Researcher: The binder covers a surface made of a helix, a strand and neighbouring loops on UPF0180 protein BEH_05180 from Bacillaceae, reaching to the edge of another helix.

The target sequence is: MARIGVENGLTDVAEALRQQGHEVVELHNENDANGCDCCVVTGSESNVMGIMDTTTKNPILTAAGYTADELCQQVSQHINQQ

The starting minibinder, which lays two helices on that surface, is: SDDDAIAKIINYINNAIAFIEQAIHIIEKSGGRLTDETLDLTREMIRLAIRALERADEIIERKRQ

The predicted pose of the binder on its target:
């Protein structure tokens, strides 16, 4: 179980992560990413860079071009590899 | 402080690695075809990795004065 920040509006991804037993934190601003083990965002450059500028320990995954299931697999890989 | 800079440099580098891995994943899932969509998505991941590495480089540069 991990704490996953998910950009507000990525409802399918958030639900899939909760069903796997992860705690989902909805990201409304860059500071919400603090304390998350991983973040999933829509991939706009300004949003991605803003989160990176405020956090010290999370890979950021973009949702563009991926299904919710694929993103969950990526999240699990990053968490298990660490 | 130096501890803060070290943490930020490592974080930017780790995120660049994650974006590079995502770019590779996109290419591997393409089934051997480089469609415009595949190229665009791969380029966006590469661009994000470049930006993250630039941020790490900026911190290093500022620490040198």
């Amino acid at each position: 179980m991990a704490r996953i920040g998910v950009e507000n509006g990525l409802t399918d991804v958030a639900e899939a992560l909760r069903q796997q037993g992860h705690e989902v934190v909805e990201l409304h601003n860059e500071n919400d990413a603090n304390g998350c083990d991983c973040c999933v965002v829509t991939g706009s450059e300004s949003n991605v860079m803003g989160i990176m500028d405020t956090t010290t320990k999370n890979p950021i995954l973009t949702a563009a071009g991926y299904t919710a299931d694929e993103l969950c697999q990526q999240v699990s890989q990053h968490i298990n590899q660490q | 402080s130096d501890d803060d800079a070290i943490a930020k440099i490592i974080n930017y580098i780790n995120n660049a690695i994650a974006f590079i891995e995502q770019a590779i994943h996109i290419i591997e899932k393409s089934g051997g075809r480089l469609t415009d969509e595949t190229l665009d998505l791969t380029r966006e991941m590469i661009r994000l990795a470049i930006r993250a590495l630039e941020r790490a480089d900026e911190i290093i540069e500022r620490k040198r004065q």

Modeller: All structures and binding effects here are computed predictions, and none is an experimental measurement.

Researcher: Is A7D/N11F/L41K in the binder harmful or helpful to the complex?

Modeller: Harmful, by prediction, so the starting design stays. Binder N11 hydrogen-bonds to the backbone of target T55 and rests against T56, while binder A7 and L41 only graze the target. The mutant has no reliable placement. Phenylalanine cannot make that hydrogen bond, but the two new charges may matter too.

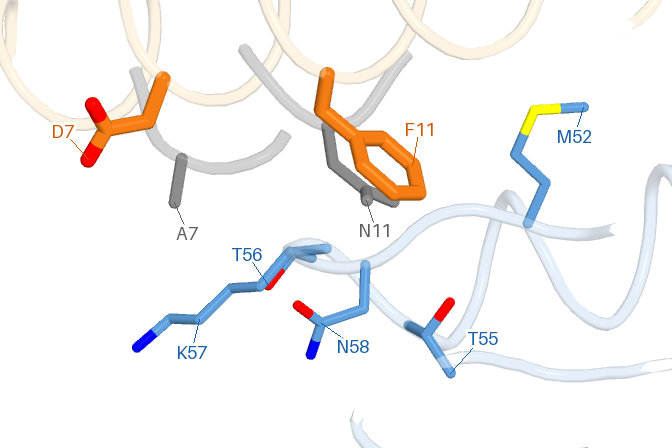
Binder N11F and A7D near target T55, T56 and K57, with old side chains gray, new ones orange and target residues blue. Throughout, dashed lines are the polar contacts of just the one model drawn; some don't hold up in repeat predictions, and the text doesn't count them.

Researcher: Does binding survive Y12A intact?

Modeller: Yes, and predicted binding improves greatly, making this the running best. Tyrosine lies against target M52 and hydrogen-bonds to D53, whereas alanine just brushes M52. Binder F19 shifts from target M52 to T62, which binder M45 leaves, and binder Q22 gains contact with target L61 and a hydrogen bond to Q74. The smaller side chain may let this design settle differently along the strand.

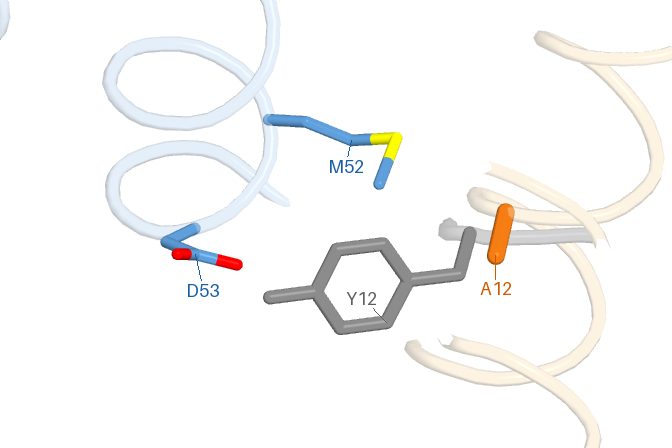
Binder Y12A beside target M52 and D53.

Researcher: Is the design a worse binder after E21G than the running best?

Modeller: Yes, it is predicted to bind far worse. The glutamate only skims target H78, and glycine makes no lasting contact. So small a contact hardly explains the loss; glycine's flexibility may destabilize the binder's first helix.

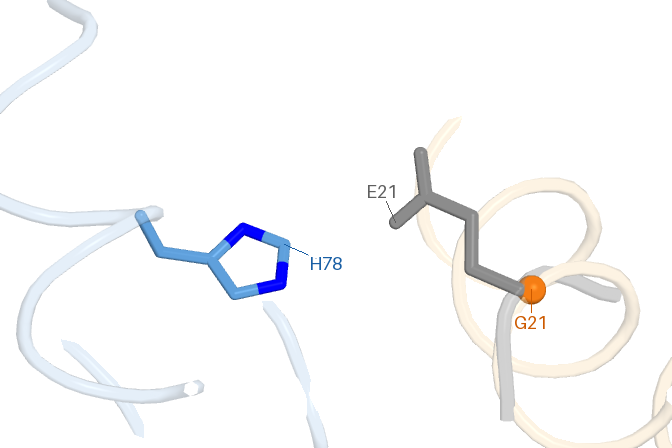
Binder E21G beside target H78.

Researcher: Does the L48M variant lose affinity for the target?

Modeller: Yes, a great deal of predicted affinity is lost. Leucine, on the binder's second helix, nestles against target E45 and V48. With methionine, no dependable complex emerges. Both are hydrophobic, so this spot may prefer leucine's branched shape to a longer, more flexible chain.

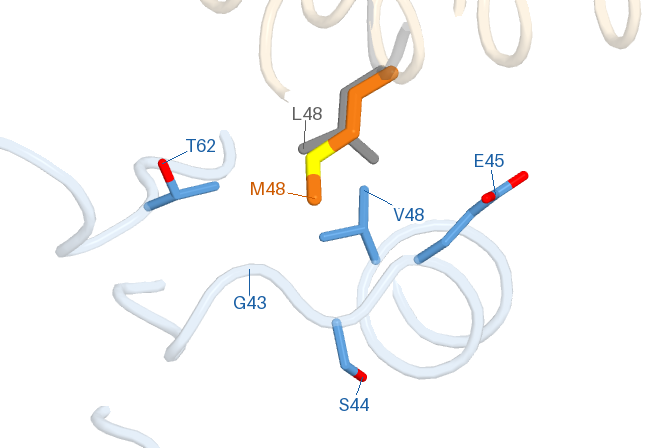
Binder L48M near target E45, V48 and T62.

Researcher: Gain, loss or no change from E21P?

Modeller: A large predicted loss. The glutamate lightly touches target H78, and the proline variant cannot be placed with confidence. Proline lacks the backbone hydrogen that a helix needs, so, as with glycine, a disturbed helix is a plausible cause.

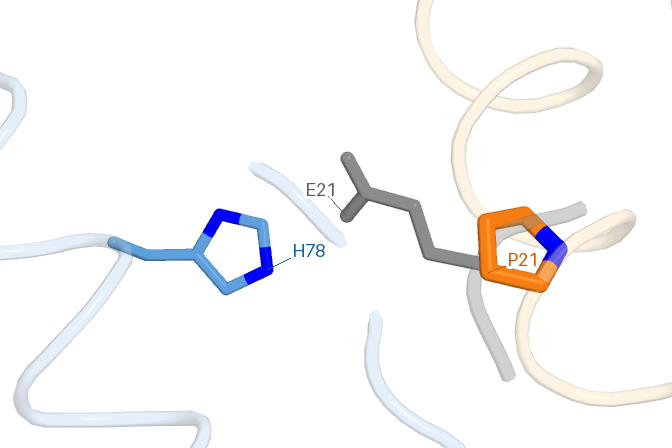
Binder E21P beside target H78.

Researcher: Frankly, is R51E bad news for binding?

Modeller: Yes, modelled binding suffers badly. This second-helix arginine lies along target E45 and M49 and forms a salt bridge with E45. The mutant's position is uncertain, but glutamate would presumably turn that attraction into repulsion.

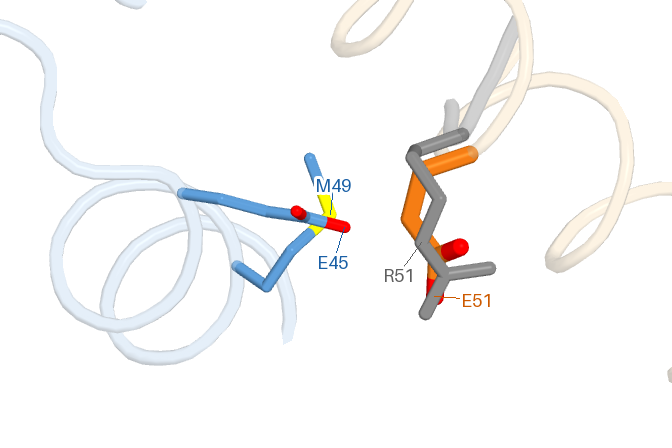
Binder R51E near target E45 and M49.

Researcher: Is E44Q harmful or helpful to the complex?

Modeller: Very harmful, in the predictions. On the second helix, binder E44 has no stable target contact, while glutamine grazes target T42, G43 and A64. Elsewhere, binder M45 replaces F19 against target T62, binder Q22 loses its bond to target Q74, and binder I26 leaves target G65. Removing a peripheral charge seems to shift the wider interface, though the contacts do not show why.

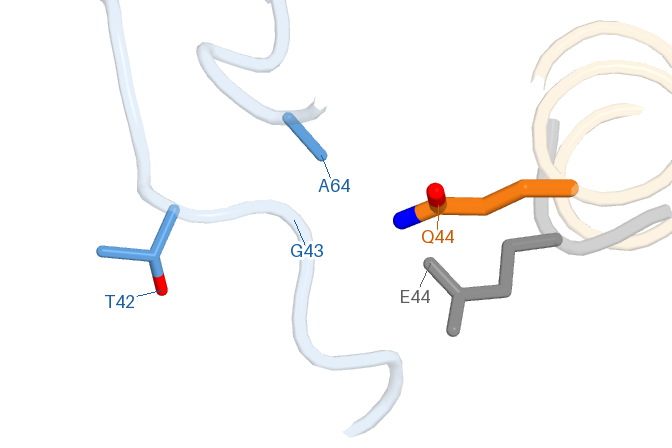
Binder E44Q near target T42, G43 and A64.

Researcher: Does binding survive Q22Y/A52I/R55E intact?

Modeller: No, it is expected to weaken sharply. Binder Q22 hydrogen-bonds to target T62, Y66 and Q74, binder A52 sits against target M52, and binder R55 pairs with target D53. No trustworthy arrangement is found for the mutant. Broken hydrogen bonds, crowding and charge repulsion are all possible, and this design cannot separate them.

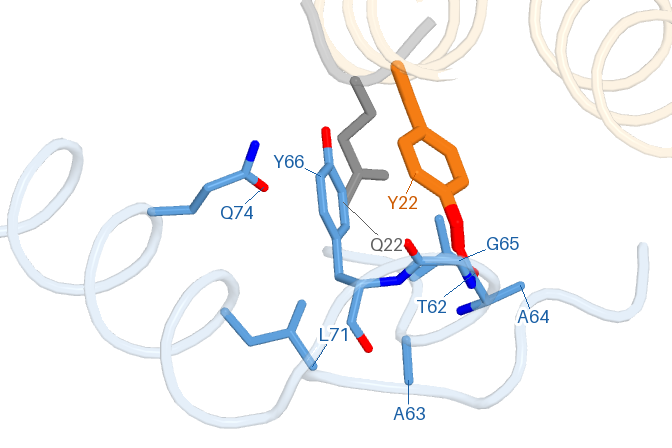
Binder Q22Y near target T62, Y66 and Q74.

Researcher: Does N15Y make a worse binder than the running best?

Modeller: Yes, far worse by prediction. The first-helix asparagine fits against target M52 and I60 and hydrogen-bonds to the I60 backbone. The tyrosine variant has no convincing placement, perhaps because the ring is too bulky for a site where a short amide reaches the strand.

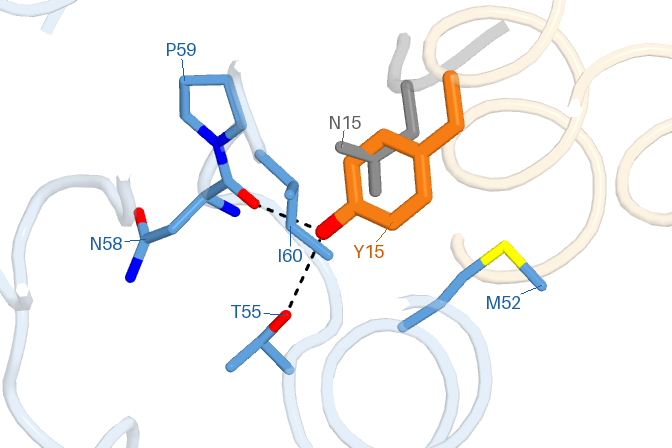
Binder N15Y near target M52, N58, P59 and I60.

Researcher: Does the A23K/K29I/L48G variant lose affinity?

Modeller: Yes, computed affinity falls steeply. Binder A23 has no persistent target contact, but binder K29 bonds to the target's G65 backbone and pairs with E70, and binder L48 covers target E45 and V48. The mutant complex is unresolved. Isoleucine cannot supply lysine's polar contacts, nor glycine leucine's packing, though no single mutation can be blamed.

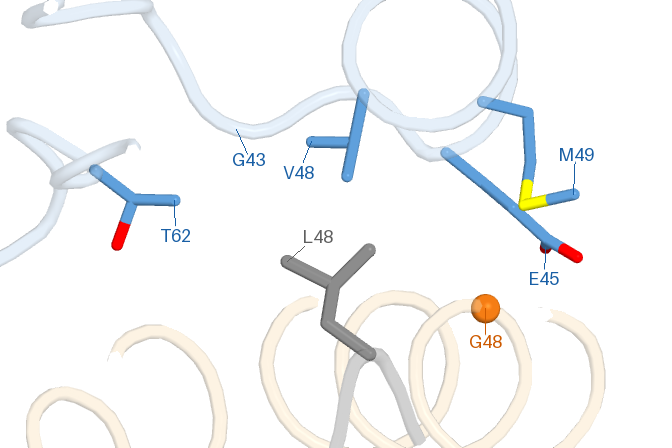
Binder L48G near target E45, V48 and M49.

Researcher: Gain, loss or no change from N15W/F19W/Q22I?

Modeller: A heavy loss in modelled binding. These first-helix residues follow the target's strand: binder N15 and Q22 hydrogen-bond to its backbone, and between them binder F19 presses on target V48, I60 and T62. The mutant finds no reliable fit. Two large rings and the removal of both amides probably spoil that match.

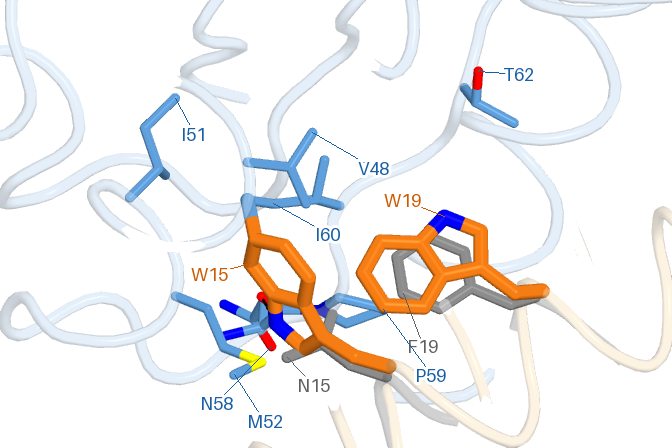
Binder N15W and F19W near target V48, M52, I60 and T62.

Researcher: Is A7Q bad news for binding?

Modeller: No, the prediction is about neutral, and the Y12A design remains the running best. Alanine, early in the first helix, brushes target T56; glutamine brushes T56 and K57. There seems to be room for a longer side chain but little for it to grip.

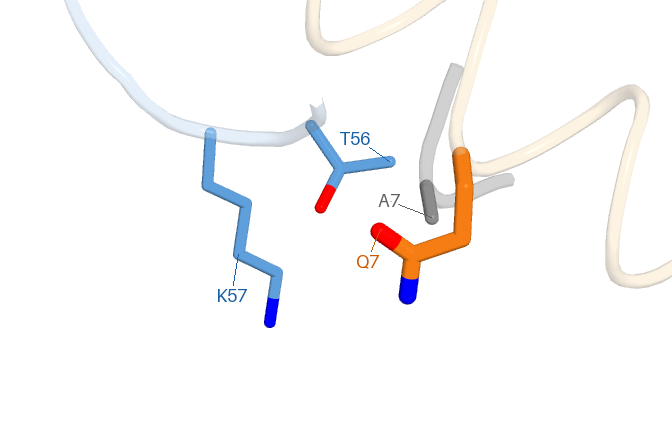
Binder A7Q beside target T56 and K57.

Researcher: Is I6T/A12Y/A18I harmful or helpful to the complex?

Modeller: Helpful, by prediction, and it becomes the running best. Binder position 6 makes no steady target contact before or after. The restored Y12 again meets target M52 and bonds to D53, so tyrosine there is compatible with a gain. Binder A18 only skims target I60, L61 and H78, whereas isoleucine packs against P59 and H78. Binder A7 also settles on target T56, and binder N11 adds bonds to the target backbone at K57 and N58. The extra hydrophobic surface at position 18 may help, but its effect is not isolated.

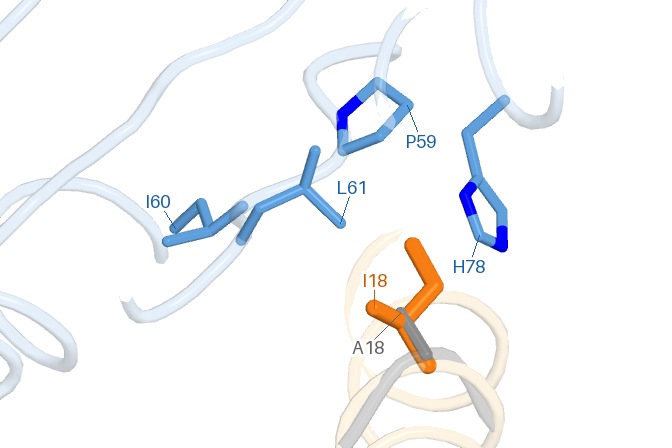
Binder A18I near target P59, I60, L61 and H78.

Researcher: Does binding survive A7S/I18S/E21D intact?

Modeller: No, predicted binding weakens greatly. The serines reduce packing on target T56, P59 and H78 to faint contact or none. Binder E21 hydrogen-bonds to target H78 in the running best, and the shorter aspartate does not. Binder N11 and Q22 also lose hydrogen bonds. Together, the mutations appear to loosen much of the first helix's hold.

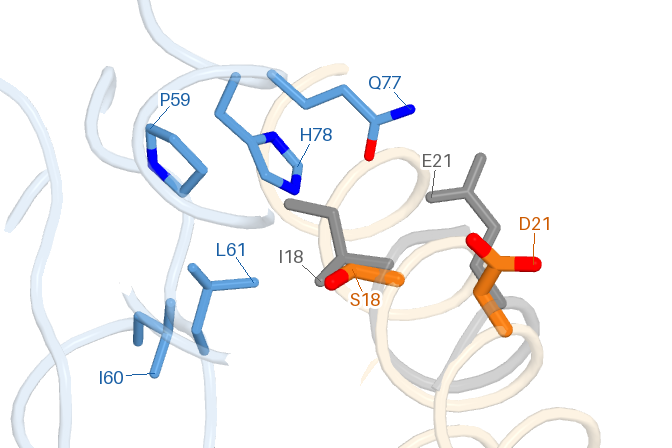
Binder I18S and E21D near target P59, L61 and H78.

Researcher: Is the design a worse binder after Y12A/Q22S/L41E?

Modeller: Yes, it is expected to bind worse. Alanine gives up the bond to target D53. Serine keeps contact with target Y66 but loses glutamine's bonds to T62 and Q74, probably through shorter reach. Binder L41 rests on target A64, whereas glutamate only grazes A64 and G65. The earlier benefit of Y12A is either outweighed here or dependent on the surrounding sequence.

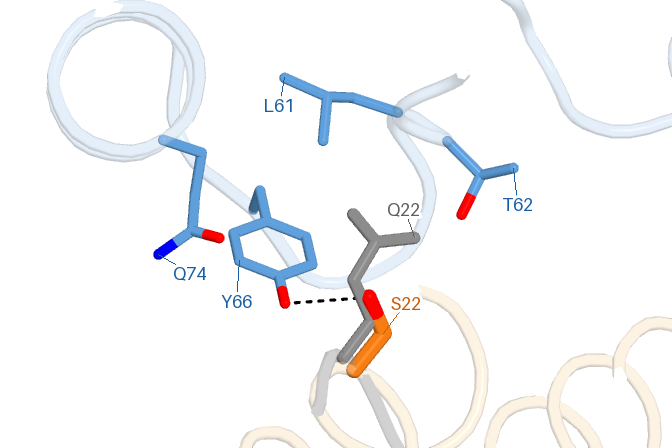
Binder Q22S near target T62, Y66 and Q74.

Researcher: Does the N11D/R51F/R55L variant lose affinity?

Modeller: Yes, predicted affinity drops. Aspartate touches target K57 but loses asparagine's bonds to the loop backbone, plausibly because its side chain cannot donate hydrogen bonds. Phenylalanine meets target M49 and M52, and leucine meets M52, but the arginines' salt bridges to target E45 and D53 disappear. The hydrophobic contacts apparently do not repay the combined polar losses.

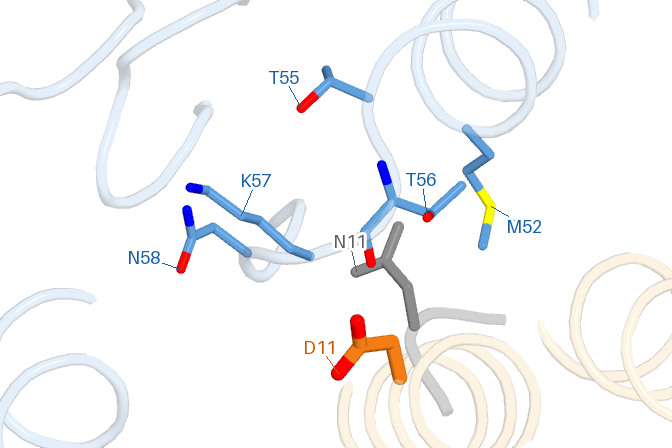
Binder N11D near target T55, T56, K57 and N58.

Researcher: Which design is best overall?

Modeller: The one carrying I6T/A18I relative to the start, with Y12 restored. It is predicted to bind far better than the starting design, with a confidently modelled interface.

Its sequence is: SDDDATAKIINYINNAIIFIEQAIHIIEKSGGRLTDETLDLTREMIRLAIRALERADEIIERKRQ

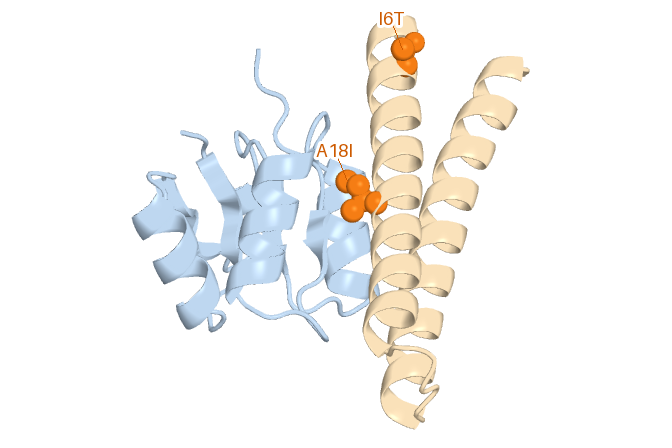
The final complex, with the target pale blue, the binder pale orange and the I6T and A18I side chains as orange spheres.

Researcher: What does this target want from a binder?

Modeller: The predictions favor a first helix with amides at N11, N15 and Q22, hydrogen-bonding to the target's loop and strand backbone. Between them go hydrophobic side chains: binder I18 against target P59 and H78, and binder F19 against target V48, M52, I60 and T62. Binder E21 reaches target H78, and on the second helix L48 suits target V48. Positive charges at binder K29, R51 and R55 meet target E70, E45 and D53 respectively. Several of these preferences rest on combined mutations, and the choice at binder position 12 appears to depend on context.

In the binder, the predictions argue against glycine or proline at 21, bulky rings at 15, methionine at 48, a reversed charge at 51, and glutamine in place of the peripheral E44.